Biochemist: The target is a type II toxin-antitoxin system RelE/ParE family toxin from Gammaproteobacteria: MSSKYKIRKKALMDLEKIWLYTFNHWGVEQADDYVRLITDKFEWLAENPKAGQPRHEIKSGYLSALAGSHLIFYKLTRHQPDIVSVIHQKADISSRVGSPKEKFLP

The starting nanobody, numbered sequentially along its chain, is: QWQLVESGGGLVQAGGSLRLSCTASGFTFSDVIMGWYRQTAGNEREWVALIFTSGETKYADSVKGRFTISRDNAKNTVYLQMNSLKPEDTAVYYCTALSFVTHPGRIRYYWGQGTPVTVSS

The predicted pose of the binder on its target:
Amino acid sequence: MSSKYKIRKKALMDLEKIWLYTFNHWGVEQADDYVRLITDKFEWLAENPKAGQPRHEIKSGYLSALAGSHLIFYKLTRHQPDIVSVIHQKADISSRVGSPKEKFLP
Amino acid sequence: QWQLVESGGGLVQAGGSLRLSCTASGFTFSDVIMGWYRQTAGNEREWVALIFTSGETKYADSVKGRFTISRDNAKNTVYLQMNSLKPEDTAVYYCTALSFVTHPGRIRYYWGQGTPVTVSS
Repeated sequence: MSSKYKIRKKALMDLEKIWLYTFNHWGVEQADDYVRLITDKFEWLAENPKAGQPRHEIKSGYLSALAGSHLIFYKLTRHQPDIVSVIHQKADISSRVGSPKEKFLP
Repeated sequence: QWQLVESGGGLVQAGGSLRLSCTASGFTFSDVIMGWYRQTAGNEREWVALIFTSGETKYADSVKGRFTISRDNAKNTVYLQMNSLKPEDTAVYYCTALSFVTHPGRIRYYWGQGTPVTVSS
């Protein structure tokens, strides 16, 4: 009964920001549903740890996977995902192409 | 193992005030969203106030300006100050903790047993 994945404090804070943003726009039920979609993907990645897209341009050993409008960034330790962050997919694109940062909410 | 214990409910006249408290144990209090929901007979629980780990607060429109949620992380306690109470505030009030980190990776609400509040006219 070992843990299926690890989650870093930063990723937990990312989830809270996403929950708050969704809550402010669509209410509590939608916020719960959307964050559940993301955390279900964590479970799926634990069963499919190598399914993510390699992100060596960000950092060696990083992978990403899409859940809704967010990218889950993680690394693997002995086939166990370590969830590093959950970032809106447009925020990731803007950071990588060197454009001025857009104002994104999580 | 997770435990939430409410106190401070009771009978109060319209226009009066009450302060509810909820003490939590069995989890890292500073890592969870805390809140208050309420339930009237024949209805589902409805959210009243939430306080985030950042300290940011949100209120249902029906209580905005009258109720104040706060937390004391050193005491593992969340409070609801209820002012200018109205008969429609009569309900059982539940403390809740919302966690994203539960294994197996699900959002989970934890609930206290509830504290009744009756506001008489």

Structural biologist: Every structure and binding effect we discuss is computed, and none is measured.

Biochemist: The first round is F100K, in CDR3, where the phenylalanine rests against target L15, E16, W19 and V35. What happens?

Structural biologist: Predicted affinity is far lower, and no reliable pose emerges. A charged amine probably suits this largely hydrophobic patch poorly.

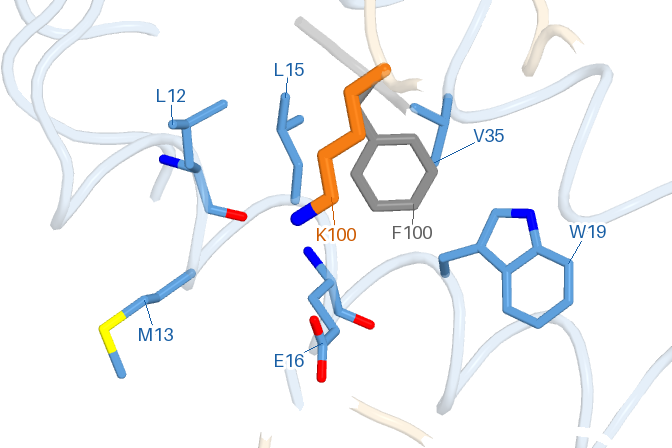
F100K laid onto the earlier pose near target L15, E16, W19 and V35, with the old side chain gray, the new orange and target residues blue. In every panel, a dashed line is a polar contact in that particular model; only those that persist from model to model count as bonds in the text.

Biochemist: In CDR2, F52 lies against target E16, W19 and L20. What about F52N?

Structural biologist: It is predicted to bind much more weakly. Asparagine keeps only L20, and binder K58 loses target F23. The small amide likely cannot cover the same surface.

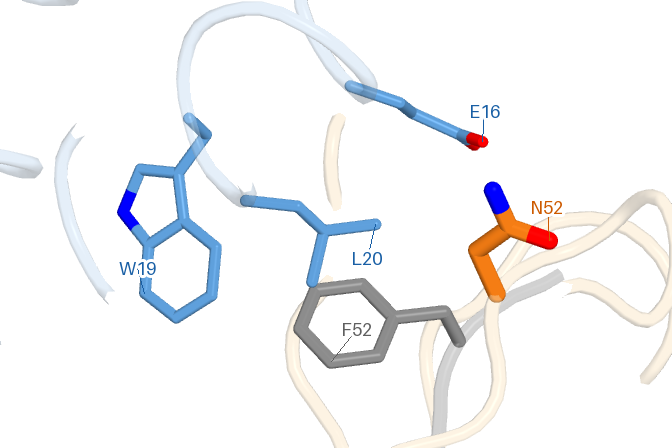
F52N beside target E16, W19 and L20.

Biochemist: Next come T53Y and S54K. T53 hydrogen-bonds to target E16 through backbone and side chain, while S54 grazes it.

Structural biologist: The pair is computed to be strongly unfavorable. Neither new residue holds a contact, and binder D31 loses its salt bridge to target K9. Crowding is plausible, but either substitution could be responsible.

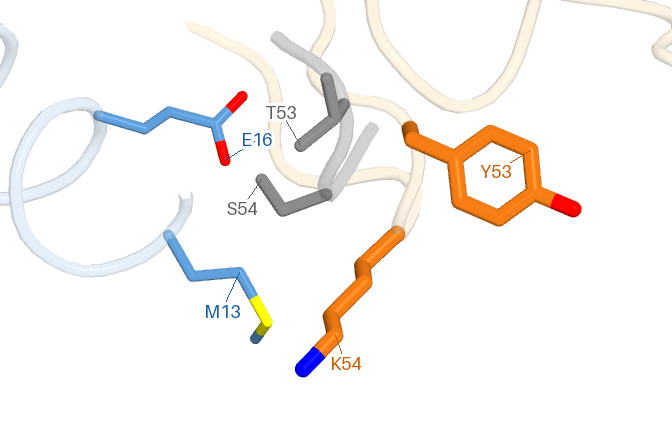
T53Y and S54K near target M13 and E16.

Biochemist: And F52Y with G105P? F52 covers target E16, W19 and L20, and the G105 backbone bonds to target E43.

Structural biologist: Together they are predicted to impair binding. The pose shifts: tyrosine meets target L20 and bonds to N24, while proline meets target Y5 and I7. The new contacts apparently fail to offset losing binder D31's salt bridge and T53's backbone bond.

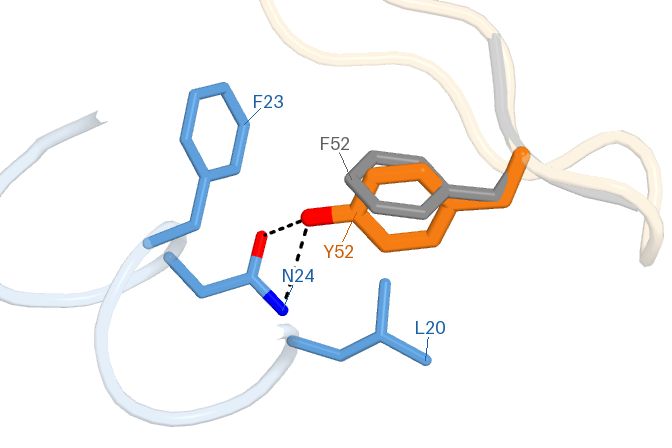
F52Y near target L20, F23 and N24, with the old binder laid onto the new pose.

Biochemist: Suppose F52Y comes with Y109D, whose original tyrosine touches and hydrogen-bonds to target D32?

Structural biologist: Predicted affinity is much lower, with no dependable pose. Aspartate might repel D32, though its effect is not isolated.

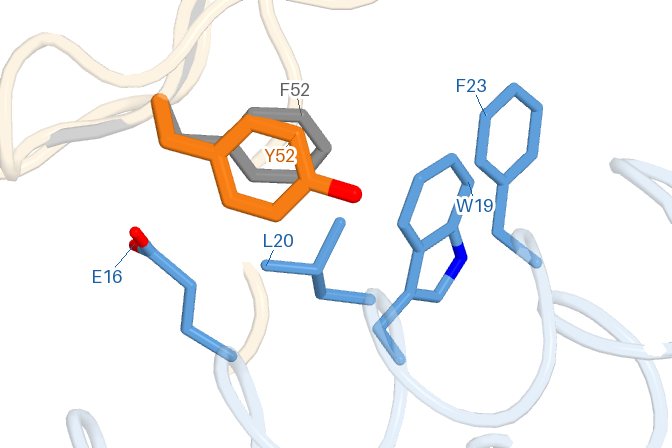
F52Y laid onto the earlier pose near target E16, W19, L20 and F23.

Biochemist: In CDR3, I107 contacts target D32 and V35. How does I107M fare?

Structural biologist: It is predicted to bind far more tightly and replaces the start as the incumbent. Methionine keeps both contacts, reaches target R36 and adds a backbone hydrogen bond to target T39. Its longer, flexible chain probably fits this helix better.

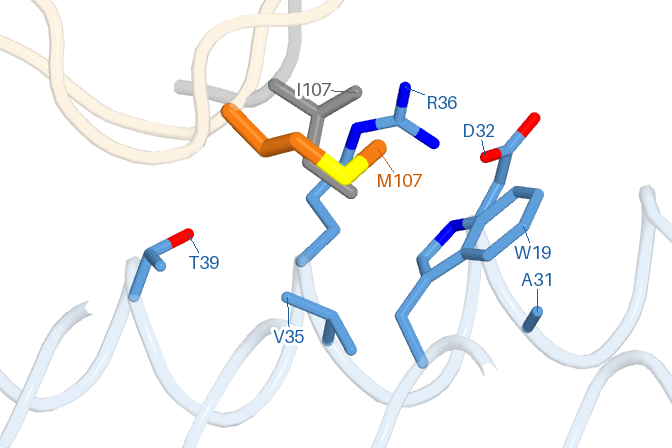
I107M among target D32, V35, R36 and T39.

Biochemist: Now S30Y with V101P. S30 skims target K9, and V101 sits against target Y5 and I7.

Structural biologist: This is computed to be very unfavorable. Tyrosine still only skims K9, proline meets target T39, and binder M107 loses its added contacts. Proline may reshape CDR3, but the pair leaves that uncertain.

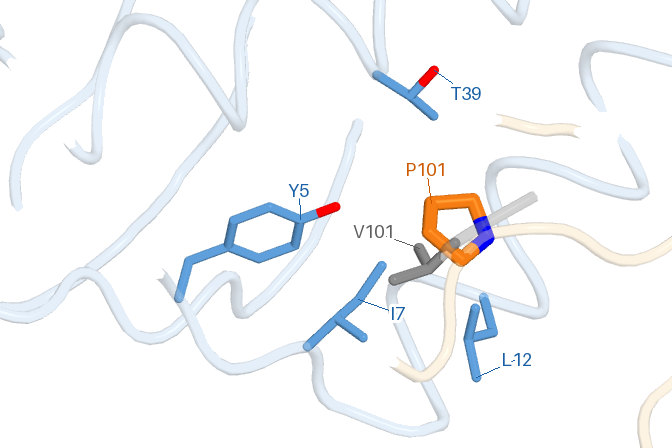
V101P near target Y5, I7, L12 and T39.

Biochemist: What of R106G? This CDR3 arginine lies against target R36 and T39 and forms a salt bridge with D40.

Structural biologist: Predicted affinity is higher, so the incumbent gains G106. Glycine hardly reaches target E43 and several backbone bonds go, but binder V101 gains target F42 and binder H103 gains target Y5. Relieving repulsion from R36 may outweigh the lost bridge.

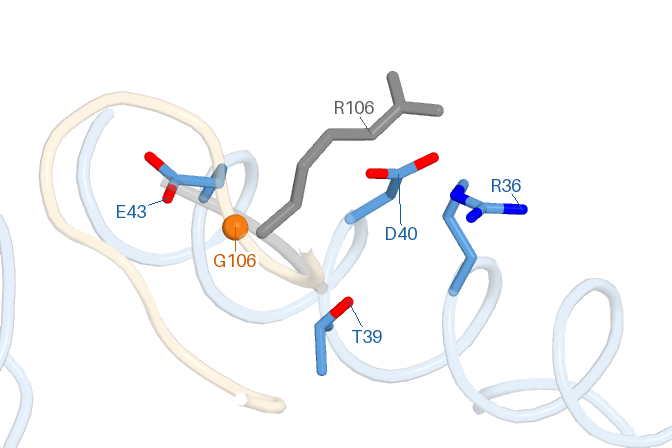
R106G beside target R36, T39, D40 and E43.

Biochemist: Back at F100, on target L15, E16, W19 and V35, what does F100L do?

Structural biologist: Predicted affinity is essentially unchanged, and F100 stays. Leucine keeps all but V35, suggesting that hydrophobic bulk matters more than aromaticity.

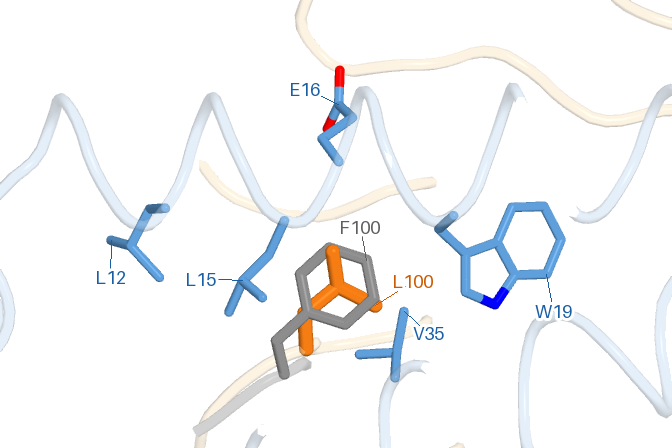
F100L among target L15, E16, W19 and V35.

Biochemist: In CDR2, K58 lies along target L20 and F23 and bonds to N24. And K58N?

Structural biologist: It is predicted to impair binding severely. Asparagine retains L20 and N24 but loses F23, and binder S54 loses a backbone bond to target E16. Lysine's long hydrocarbon stem likely supplies useful packing.

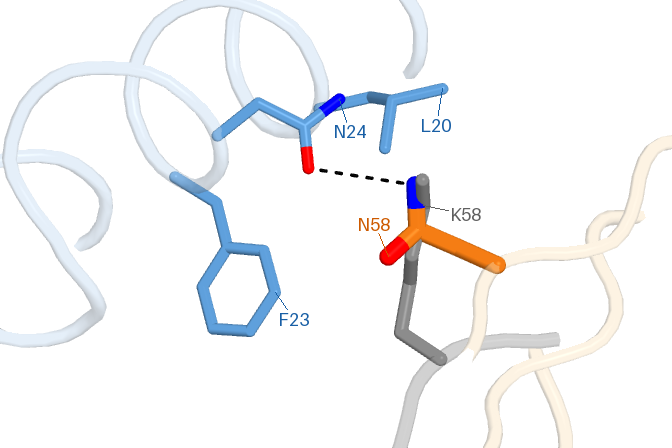
K58N beside target L20, F23 and N24.

Biochemist: How about P104E, where the CDR3 proline touches target M1?

Structural biologist: It is computed to be neutral and is not kept. Glutamate finds no stable partner, so the M1 contact seems dispensable.

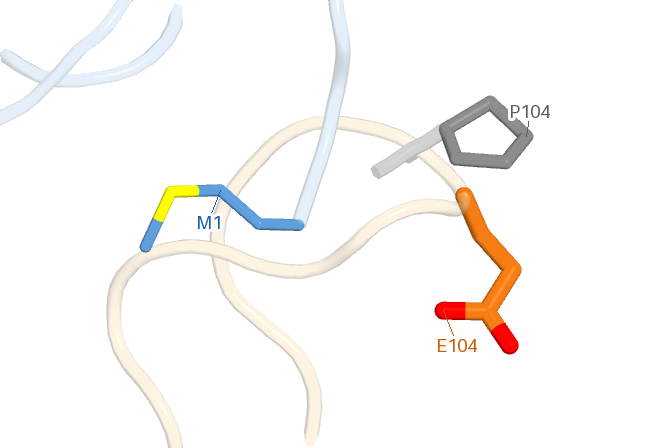
P104E near target M1.

Biochemist: This round pairs T53V with M107R. T53 bonds to target E16, while M107 covers target D32, V35 and R36.

Structural biologist: The variant is predicted to bind far more weakly. Valine keeps the backbone bond and touches target M13, but arginine makes no lasting contact. Repulsion from R36 is a possible cause, unproven in this pair.

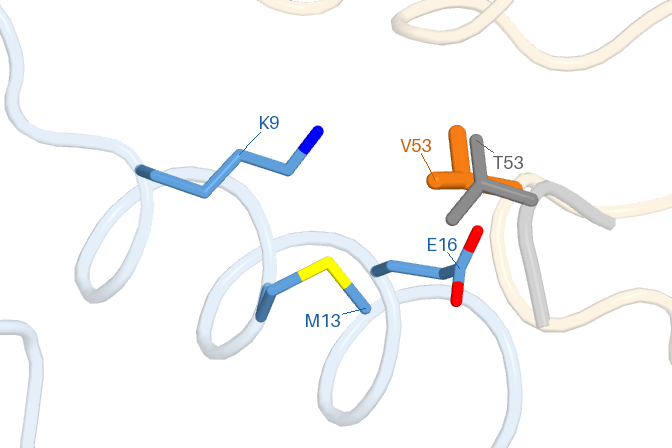
T53V near target K9, M13 and E16.

Biochemist: In the incumbent, CDR1's D31 only brushes target K9. What follows from D31Y?

Structural biologist: Predicted affinity is about the same, so D31 remains. Tyrosine also just brushes K9, suggesting a tolerant edge position.

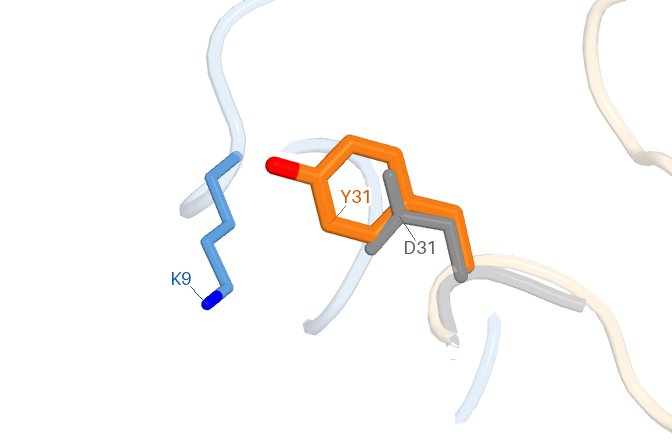
D31Y beside target K9.

Biochemist: And M107N alone, replacing the methionine on target D32, V35 and R36?

Structural biologist: That is computed to be highly unfavorable. Asparagine holds no contact, and binder V101 and H103 lose packing too. A short polar group probably cannot anchor the loop here.

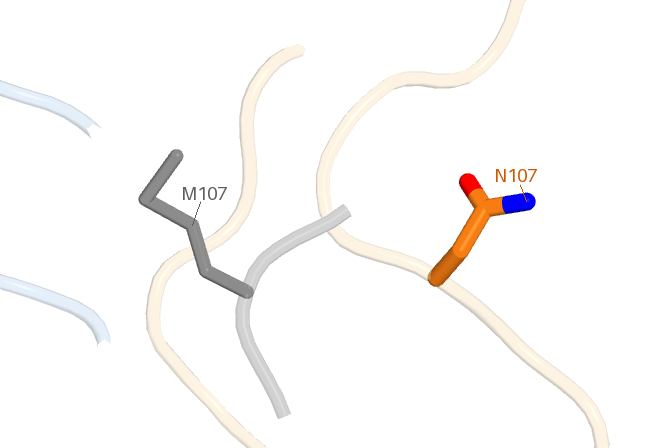
M107N, with the old binder laid onto the new pose.

Biochemist: Next are V101A and T102S in CDR3. V101 touches target Y5, I7 and F42, whereas T102 has no regular partner.

Structural biologist: They are predicted to improve binding, and both join the incumbent. Alanine only grazes target I7 and L12, and serine has no partner either. The contacts do not explain the gain, and neither substitution can take sole credit.

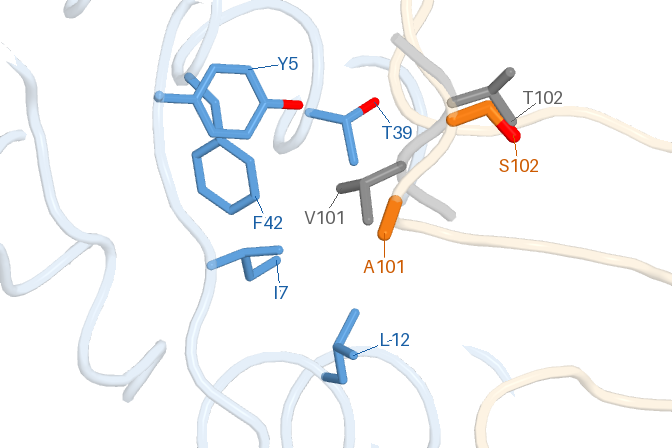
V101A and T102S near target Y5, I7, L12 and F42.

Biochemist: What about T53V with Y109W? The original residues hydrogen-bond to target E16 and D32, respectively.

Structural biologist: Predicted binding holds level, and the incumbent stands. Valine again keeps its backbone bond, while tryptophan bonds to D32 and reaches target W19. Both may be tolerated, or their effects may cancel.

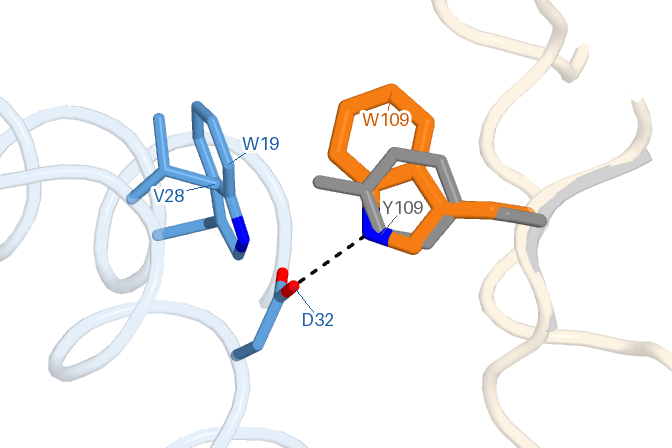
Y109W near target W19, V28 and D32.

Biochemist: In CDR1, I33 rests on target E16. How does I33Y turn out?

Structural biologist: Predicted affinity is sharply lower. Tyrosine meets target W19 in a shifted pose, and E16 loses its packing with binder F52 and its bond to binder T53's backbone. The ring is probably too large for the original fit.

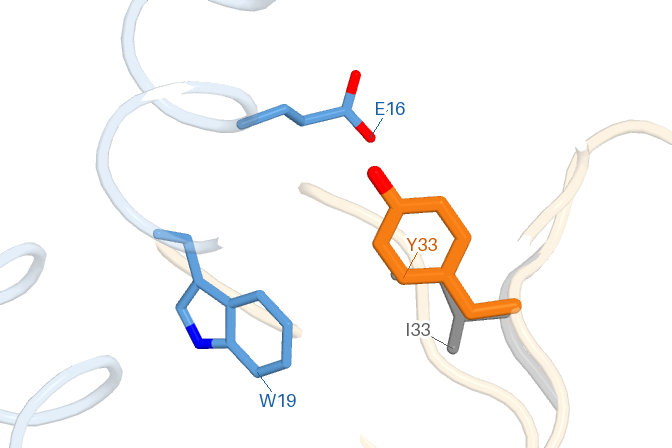
I33Y near target E16 and W19, with the old binder laid onto the new pose.

Biochemist: And H103S? The CDR3 histidine touches and hydrogen-bonds to target S3.

Structural biologist: No real change in binding is predicted, so H103 stays. Serine merely skims target S2, suggesting that this terminal contact contributes little.

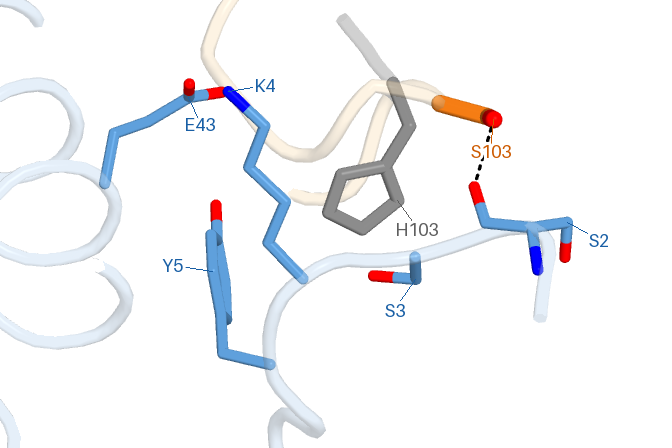
H103S near target S2, S3, K4 and Y5.

Biochemist: Which design comes out best overall?

Structural biologist: The one carrying V101A, T102S, R106G and I107M, predicted to bind far more tightly than the start: QWQLVESGGGLVQAGGSLRLSCTASGFTFSDVIMGWYRQTAGNEREWVALIFTSGETKYADSVKGRFTISRDNAKNTVYLQMNSLKPEDTAVYYCTALSFASHPGGMRYYWGQGTPVTVSS

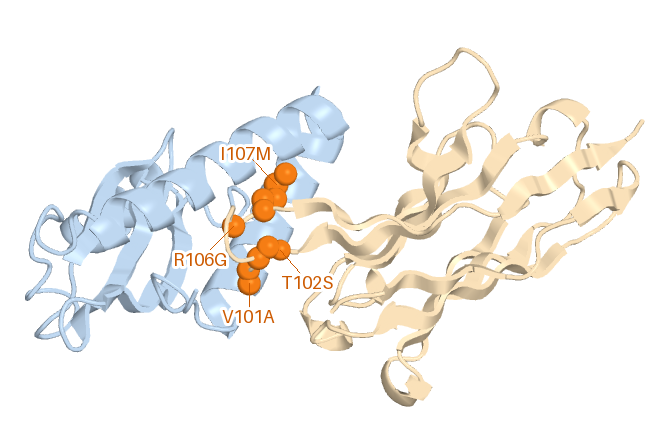
The final complex, with the target pale blue, the binder pale orange and side chains that differ from the start as orange spheres.

Biochemist: So what does this target want from a binder?

Structural biologist: The predictions favor hydrophobic cover over the target's helical surface around L15, W19, L20, F23 and V35. On the binder, that means phenylalanine or leucine at 100, phenylalanine at 52, a long lysine at 58 and flexible methionine at 107, supported by W47, L50 and L98. Hydrogen bonds surround this core, from the binder backbone at 53 and 54 to target E16, and from an aromatic donor at binder 109 to target D32.

They also favor compact binder residues at 53 and 54, glycine over arginine at 106, and the small alanine and serine pair at 101 and 102, while 31, 103 and 104 appear tolerant. They disfavor lysine at 100, short polar replacements at 52, 58 or 107, a bulky ring at 33 and, probably, like charges facing target D32 or R36.